User: The target is a nuclear transport factor 2 family protein from Alphaproteobacteria: MSSADVEREALAAVDRYLVALNARNTEAIRDAFNFPHARIGARGTLVRYETPADYRFENFLNTVSADGWDHTKWDRTQVVFASQGKAHVAVDFTRYRKDGSAIGKYFSLYVVTNKDGHWGIQFGSGNGG

The starting design is a 63-residue minibinder: MSEERLRRHVEILLRAFDSERSAGVDEEAILEFYREMLSTFLDDEADVERVFAAFLEALRRRR

Here is the predicted structure of the unmutated complex.
Amino acid sequence: MSSADVEREALAAVDRYLVALNARNTEAIRDAFNFPHARIGARGTLVRYETPADYRFENFLNTVSADGWDHTKWDRTQVVFASQGKAHVAVDFTRYRKDGSAIGKYFSLYVVTNKDGHWGIQFGSGNGG
Amino acid sequence: MSEERLRRHVEILLRAFDSERSAGVDEEAILEFYREMLSTFLDDEADVERVFAAFLEALRRRR
């Protein structure tokens, strides 16, 4: 698979996550990940989902509901490293309320992997949840 | 791993670290997670050690 193909697949996986998150579609979010999926949770501890069933979308909602979260936009996505079957994607993004006002600007780092032909986000680091 | 690629890795790790610290995540938890994350992304253990060591040095120099 060419370097350009790896970058395209990694960016597509990160975009699928955004679309699924904004649609509040838990199954689509699970599909945008590869498992085991790990990130640092809102309580400052490692969160590891061994299987798709372990992922709970309501944890995200509980974190952002007080701010009035309605949707997220990727402001900039960039593949910062790519190799065969792996890519590192940096994302600058903004969270919005329903009225279109901005909640804030954020940064996340995603490790995207190809597991048996499936490209998904396997590790994430950023805004604590 | 080239010096340019090393510097780019460290720069991105520092941005992500700062984002987690701004969210109140404990430094020790971030460092533990990043070592695991790098091991998954980089196949060469020497590269993992080199990137992580450079990242730690960059953090120390900020003080």

Where do they meet?

Reply: Two binder helices lie across the target's beta sheet. The first reaches target Val80, Phe81, Phe107, Leu109 and Ser125, while the second covers target Ile40, Leu46, Val111 and Phe123. All structures and outcomes here come from computation, not measurement.

User: Should the binder variant with His9 to Trp and Met37 to Phe bind worse than the parent sequence, the best design so far?

Reply: Yes, it is predicted to be far worse. Binder His9 originally rests on target Phe81, and binder Met37 on target Val111 and Phe123. The variant has no reliable placement. The larger rings may not fit, but neither mutation can be blamed individually.

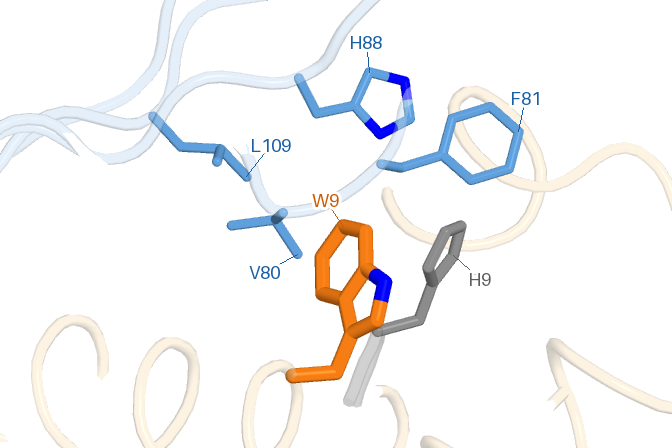
His9 to Trp near target Phe81 and His88, with the old side chain gray, the new one orange and target residues blue. Only one of the repeated predictions is pictured each time, with dashes for its possible hydrogen bonds; the discussion ignores those that don't recur across predictions.

User: How would Glu20 to Met with Phe33 to Asp change the interaction?

Reply: It is expected to weaken it greatly, leaving no dependable pose. Binder Glu20 hydrogen-bonds to target Ser125 and the Gly126 backbone, and binder Phe33 sits among target Ile40, Leu46 and Phe123. Both replacements plausibly mismatch their surroundings, putting a nonpolar chain at a polar spot and a charge on a greasy one.

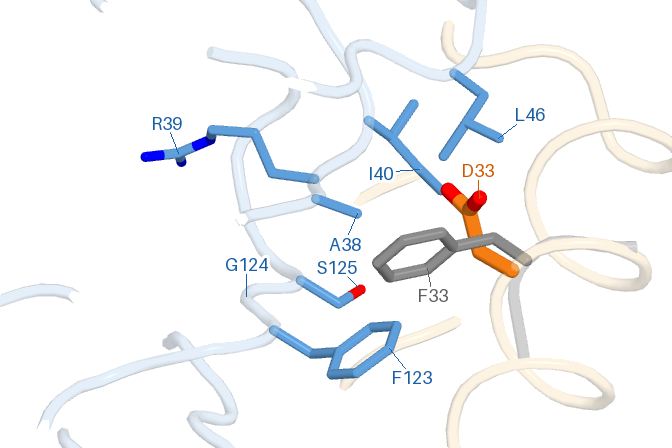
Phe33 to Asp, overlaid on the parent pose, near target Ile40, Leu46 and Phe123.

User: After Glu20 to Asp and Ala29 to Thr, how well does it bind?

Reply: Far better than before, by prediction. In the first helix, the shorter Asp20 keeps the hydrogen bonds to target Ser125 and Gly126. In the second, Ala29 only grazes target Ile40 and Gly44, whereas Thr settles against target Leu46. A less flexible acid and added packing could each help. Both mutations enter the parent sequence.

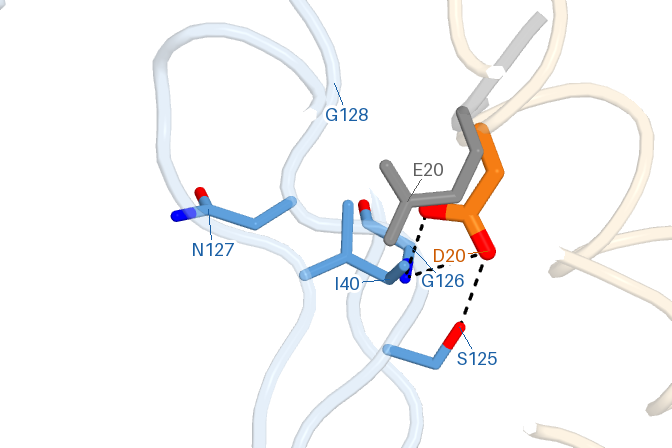
Glu20 to Asp beside target Ile40, Ser125 and Gly126.

User: Good or bad for binding: Arg15 to Lys with Phe41 to Trp?

Reply: Very bad, in the prediction. Binder Lys15 preserves the salt bridge to target Asp92 and the contact with target Phe107. Binder Trp41 stays against target Phe81, Lys86 and His88, hydrogen-bonding to the last, but leaves target Ala87. These modest changes do not explain so large a drop.

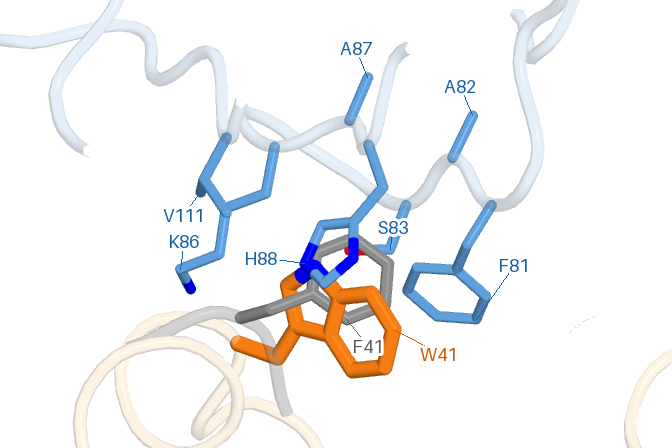
Phe41 to Trp near target Phe81, Lys86 and His88.

User: Should Ser22 to Glu bind worse than the parent sequence?

Reply: No, it is predicted to bind better. Binder Ser22 has no lasting contact, while Glu hydrogen-bonds to Asn127 in a target loop, probably thanks to its longer reach. Binder Ala23 also meets that asparagine. Glu22 is carried forward.

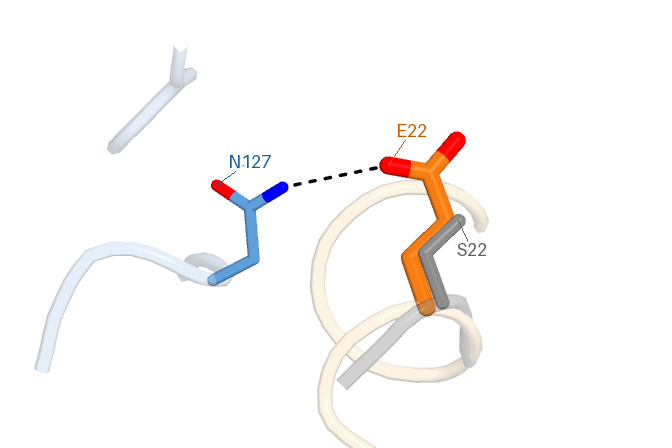
Ser22 to Glu beside target Asn127.

User: How would Ile12 to Val change the interaction?

Reply: It is expected to weaken it. Binder Ile12 spans target Val80, Ala90, Phe107 and Leu109, while Val reaches only target Val80 and Leu109. Losing a carbon apparently leaves this hydrophobic patch underfilled.

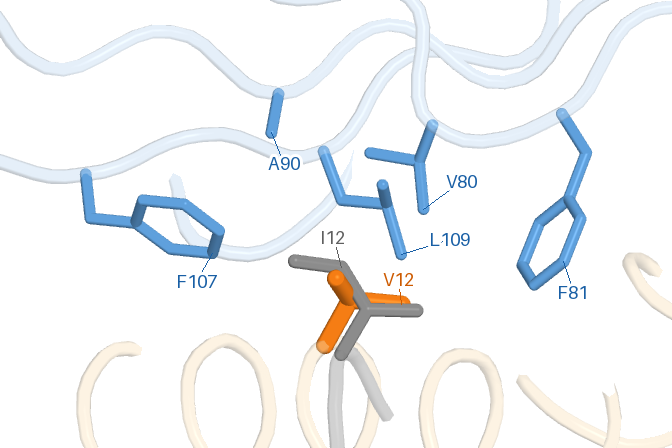
Ile12 to Val among target Val80, Ala90, Phe107 and Leu109.

User: After Asp20 to His, how well does it bind?

Reply: Much less well, as modelled. Binder Asp20 hydrogen-bonds to target Ser125 and the Gly126 backbone. His instead bonds to the backbone of target Ser125 and leans on target Ile40, while binder Glu22 loses its bond to target Asn127. The ring seems to disturb a polar network that suits a small carboxylate.

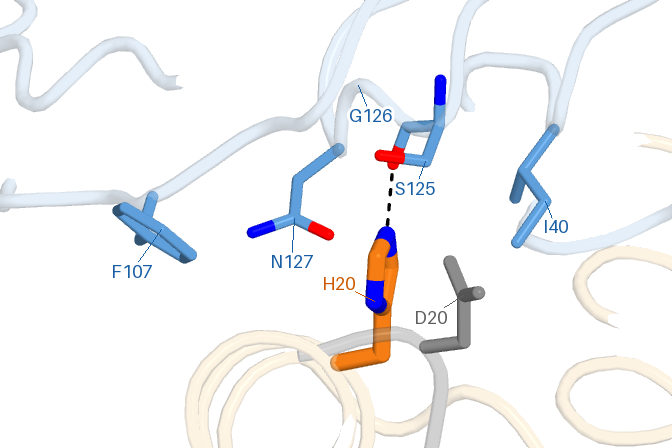
Asp20 to His near target Ser125, Gly126 and Asn127.

User: Good or bad for binding: His9 to Trp with Ala16 to Ile?

Reply: Predicted to be very bad, with no trustworthy complex. In the parent sequence, His9 touches target Phe81 and Ala16 touches target Leu109. Ile may crowd the helix against the sheet, but Trp9 also appears in an earlier poor variant and could be responsible.

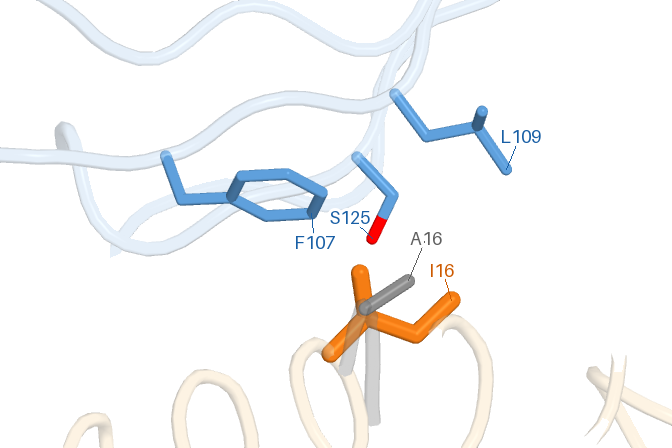
Ala16 to Ile near target Phe107, Leu109 and Ser125.

User: Should Met37 to Tyr with Asp43 to Leu bind worse than the parent sequence?

Reply: Yes, far worse by prediction. Binder Met37 lies on target Val111, Phe123 and Ser125. Tyr keeps only Phe123 of these, adding contact with target Ala38 and a hydrogen bond to target Arg48. In the binder's loop, Leu43 gives up the salt bridge to target Lys86. Either the altered packing or the lost charge pair could be costly.

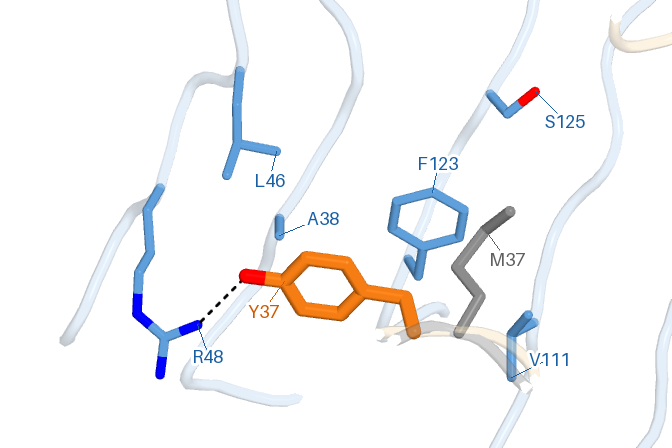
Met37 to Tyr near target Arg48, Val111 and Phe123.

User: How would Ala16 to Leu with Gly24 to Leu change the interaction?

Reply: It is predicted to weaken it sharply, and the binder's position becomes uncertain. Binder Ala16 faces target Leu109, and Gly24 in the binder's loop just brushes target Gly44. Leucine might be too bulky at the first site or restrict the turn at the second.

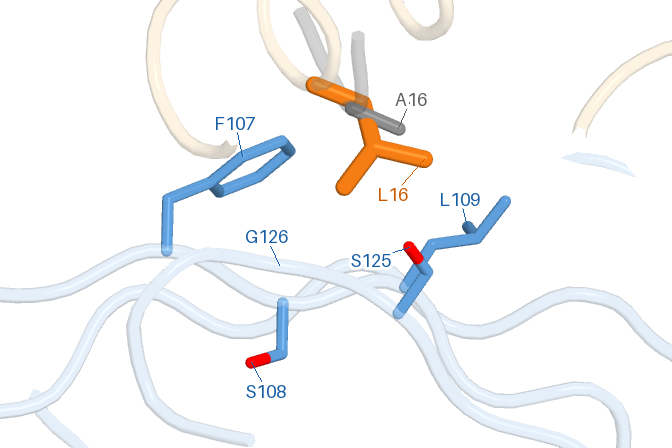
Ala16 to Leu near target Phe107, Leu109 and Ser125.

User: After Phe33 to Tyr and Phe41 to Leu, how well does it bind?

Reply: Better than before, as computed. Binder Tyr33 keeps the ring against target Ile40, Leu46 and Phe123 and adds hydrogen bonds to the backbone of target Ala38 and Gly124. Binder Leu41 retains target Phe81, Ala87 and His88 but leaves Lys86. The new hydroxyl is a plausible contributor, though its effect is not isolated. Both mutations join the parent sequence.

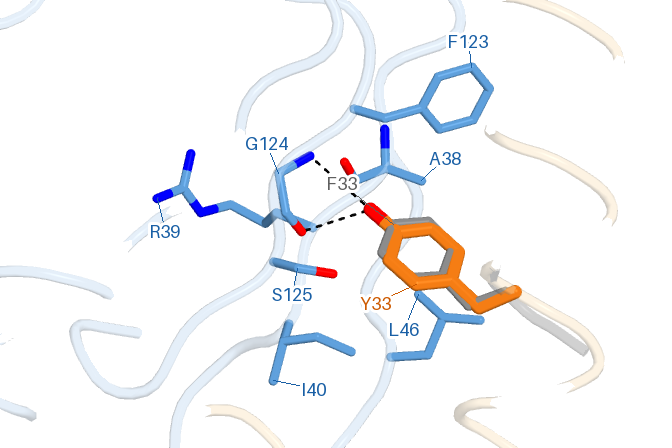
Phe33 to Tyr among target Ala38, Ile40, Phe123 and Gly124.

User: Good or bad for binding: Arg8 to Phe with Leu41 to Glu?

Reply: Very bad, the prediction says, and no clear pose emerges. Phe cannot replace binder Arg8's hydrogen bond to the backbone of target Val79. Glu brings a charge to where binder Leu41 covers target Phe81, Ala87 and His88. Either could account for the loss.

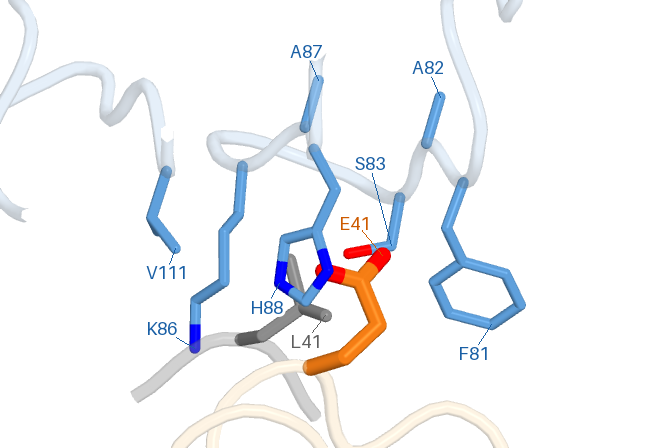
Leu41 to Glu near target Phe81, Ala87 and His88.

User: Should Val25 to Pro with Glu36 to Asp bind worse than the parent sequence?

Reply: Yes, it is expected to be far worse. Binder Pro25 keeps valine's contacts with target Ile40 and Gly44. Binder Asp36, however, loses the salt bridge to target Arg48 and most contact with target Phe123. The acid is probably too short here, although proline may also strain the loop.

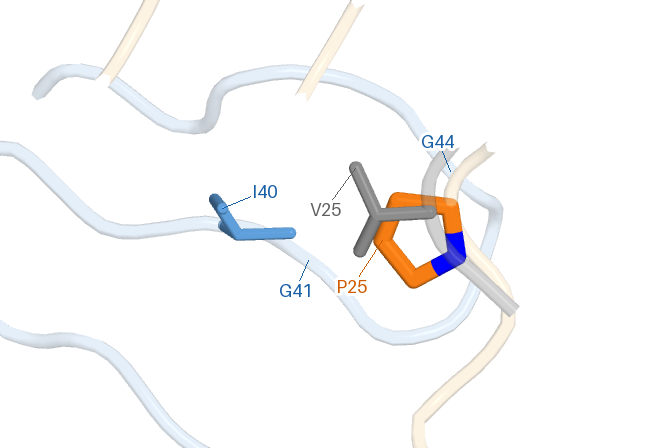
Val25 to Pro beside target Ile40, Gly41 and Gly44.

User: How would Met37 to Glu change the interaction?

Reply: It would weaken it greatly, according to the prediction, with no reliable docking. Binder Met37 covers target Val111 and Phe123. A carboxylate there would probably have to shed water with little compensation from those nonpolar neighbors.

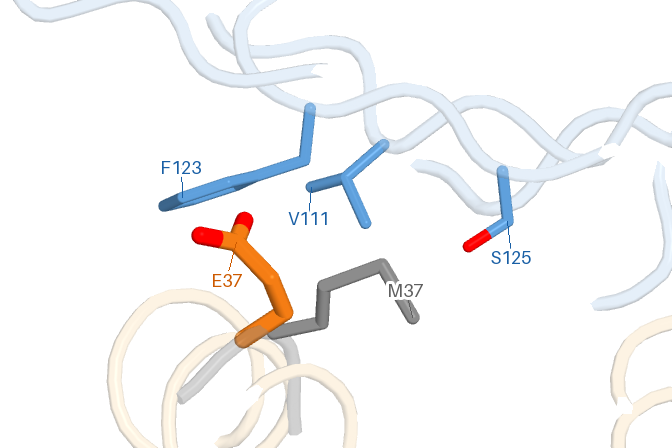
Met37 to Glu, overlaid on the parent pose, near target Val111 and Phe123.

User: After Tyr33 to Gln and Glu36 to Trp, how well does it bind?

Reply: Far less well, by prediction, and its placement is unresolved. Gln lacks the ring that binder Tyr33 sets against target Ile40, Leu46 and Phe123, and Trp cannot form binder Glu36's salt bridge to target Arg48. Both losses may matter.

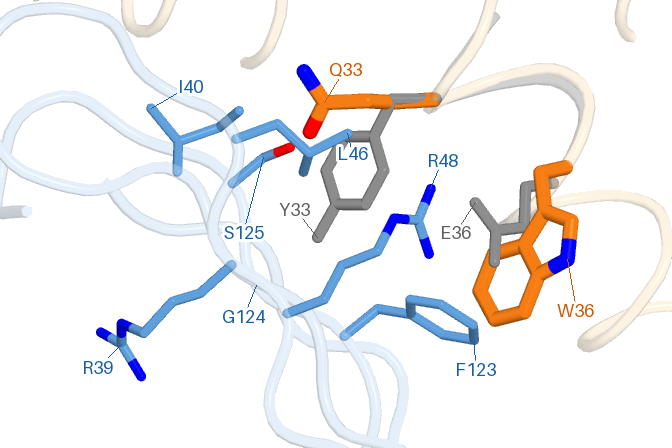
Tyr33 to Gln and Glu36 to Trp, overlaid on the parent pose, near target Leu46, Arg48 and Phe123.

User: Good or bad for binding: Leu41 to Ala?

Reply: Very bad, as modelled. Binder Ala41 keeps contact with target His88 and picks up target Val111, but loses target Phe81 and Ala87. A methyl group seems too small to cover this patch.

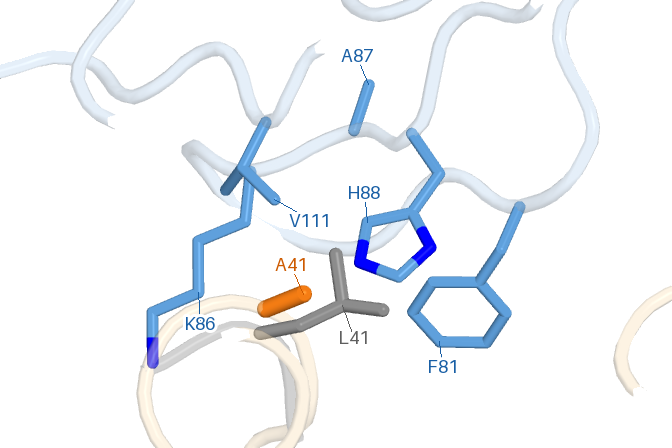
Leu41 to Ala near target Phe81, Ala87, His88 and Val111.

User: Should Tyr33 to Leu with Thr40 to Gly bind worse than the parent sequence?

Reply: Yes, it is predicted to be far worse, with no convincing pose. Leu cannot make binder Tyr33's hydrogen bonds to target Ala38 and Gly124. Binder Thr40 touches target Phe123 and bonds through its own backbone to target Lys86, so Gly may both remove packing and loosen the helix.

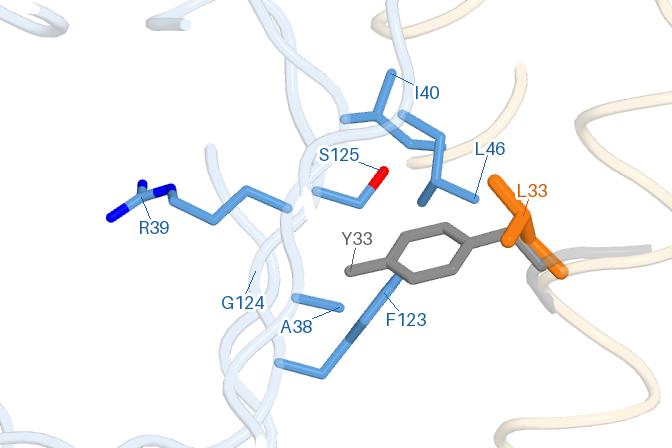
Tyr33 to Leu among target Ala38, Ile40, Leu46 and Phe123.

User: How would Arg8 to Pro with Tyr33 to Phe change the interaction?

Reply: It is expected to leave it about the same, so the parent sequence stays. Binder Pro8 loses the hydrogen bond to target Val79 and only skims target Val80. Binder Phe33 keeps the ring packing without the hydroxyl's bonds. This suggests that neither Arg8 nor that hydroxyl is essential to the binder.

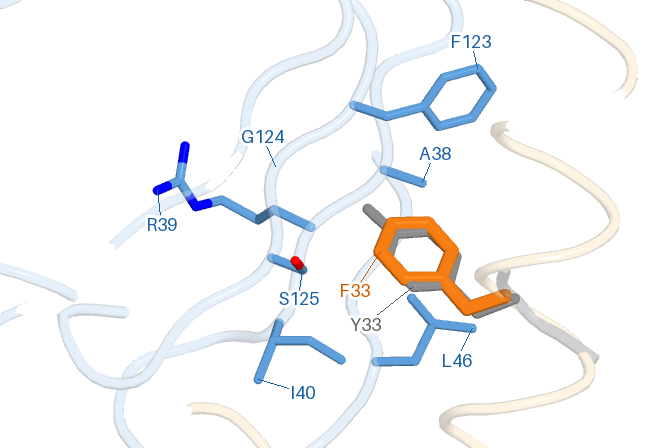
Tyr33 to Phe among target Ala38, Ile40, Phe123 and Gly124.

User: After Tyr33 to Asp, how well does it bind?

Reply: Much less well, the prediction indicates, with no settled binding position. A short acid replaces the ring lying against target Ile40, Leu46 and Phe123. Since this mutation comes alone, it supports the idea that the site needs a large, mostly nonpolar side chain.

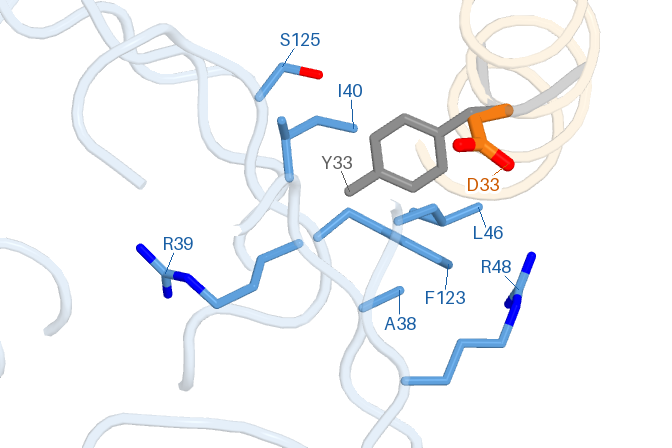
Tyr33 to Asp, overlaid on the parent pose, near target Ile40, Leu46 and Phe123.

User: Which design comes out best overall?

Reply: The one combining Glu20 to Asp, Ser22 to Glu, Ala29 to Thr, Phe33 to Tyr and Phe41 to Leu. It is predicted to bind far better than the starting design, with a confidently modelled interface.

Its sequence is: MSEERLRRHVEILLRAFDSDREAGVDEETILEYYREMLSTLLDDEADVERVFAAFLEALRRRR

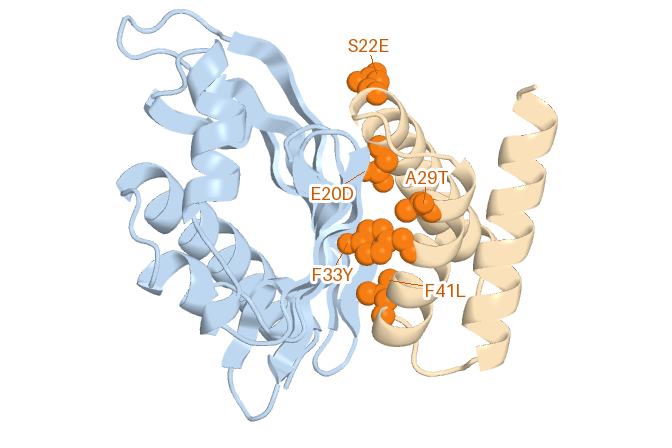
The whole final complex, with the target pale blue, the binder pale orange and side chains that differ from the start as orange spheres.

User: What does this target want from a binder?

Reply: The predictions favor a well-fitted hydrophobic face against the sheet. On the binder, that means Ile over Val at position 12, Tyr or Phe at 33, Met at 37, and Leu at 41, where Phe also serves.

They also favor polar side chains of suitable length around that face. Binder Asp20 meets target Ser125 and Gly126, and binder Glu22 reaches target Asn127. Binder Arg15, Glu36 and Asp43 pair with target Asp92, Arg48 and Lys86, respectively, and binder Thr29 rests on target Leu46, though none of these last four is tested alone.

The predictions argue against acids at binder positions 33 and 37, His at 20, and trimming position 41 to Ala. Extra bulk at 9 or 16 and a shorter acid at 36 also look risky, but that evidence comes only from paired mutations.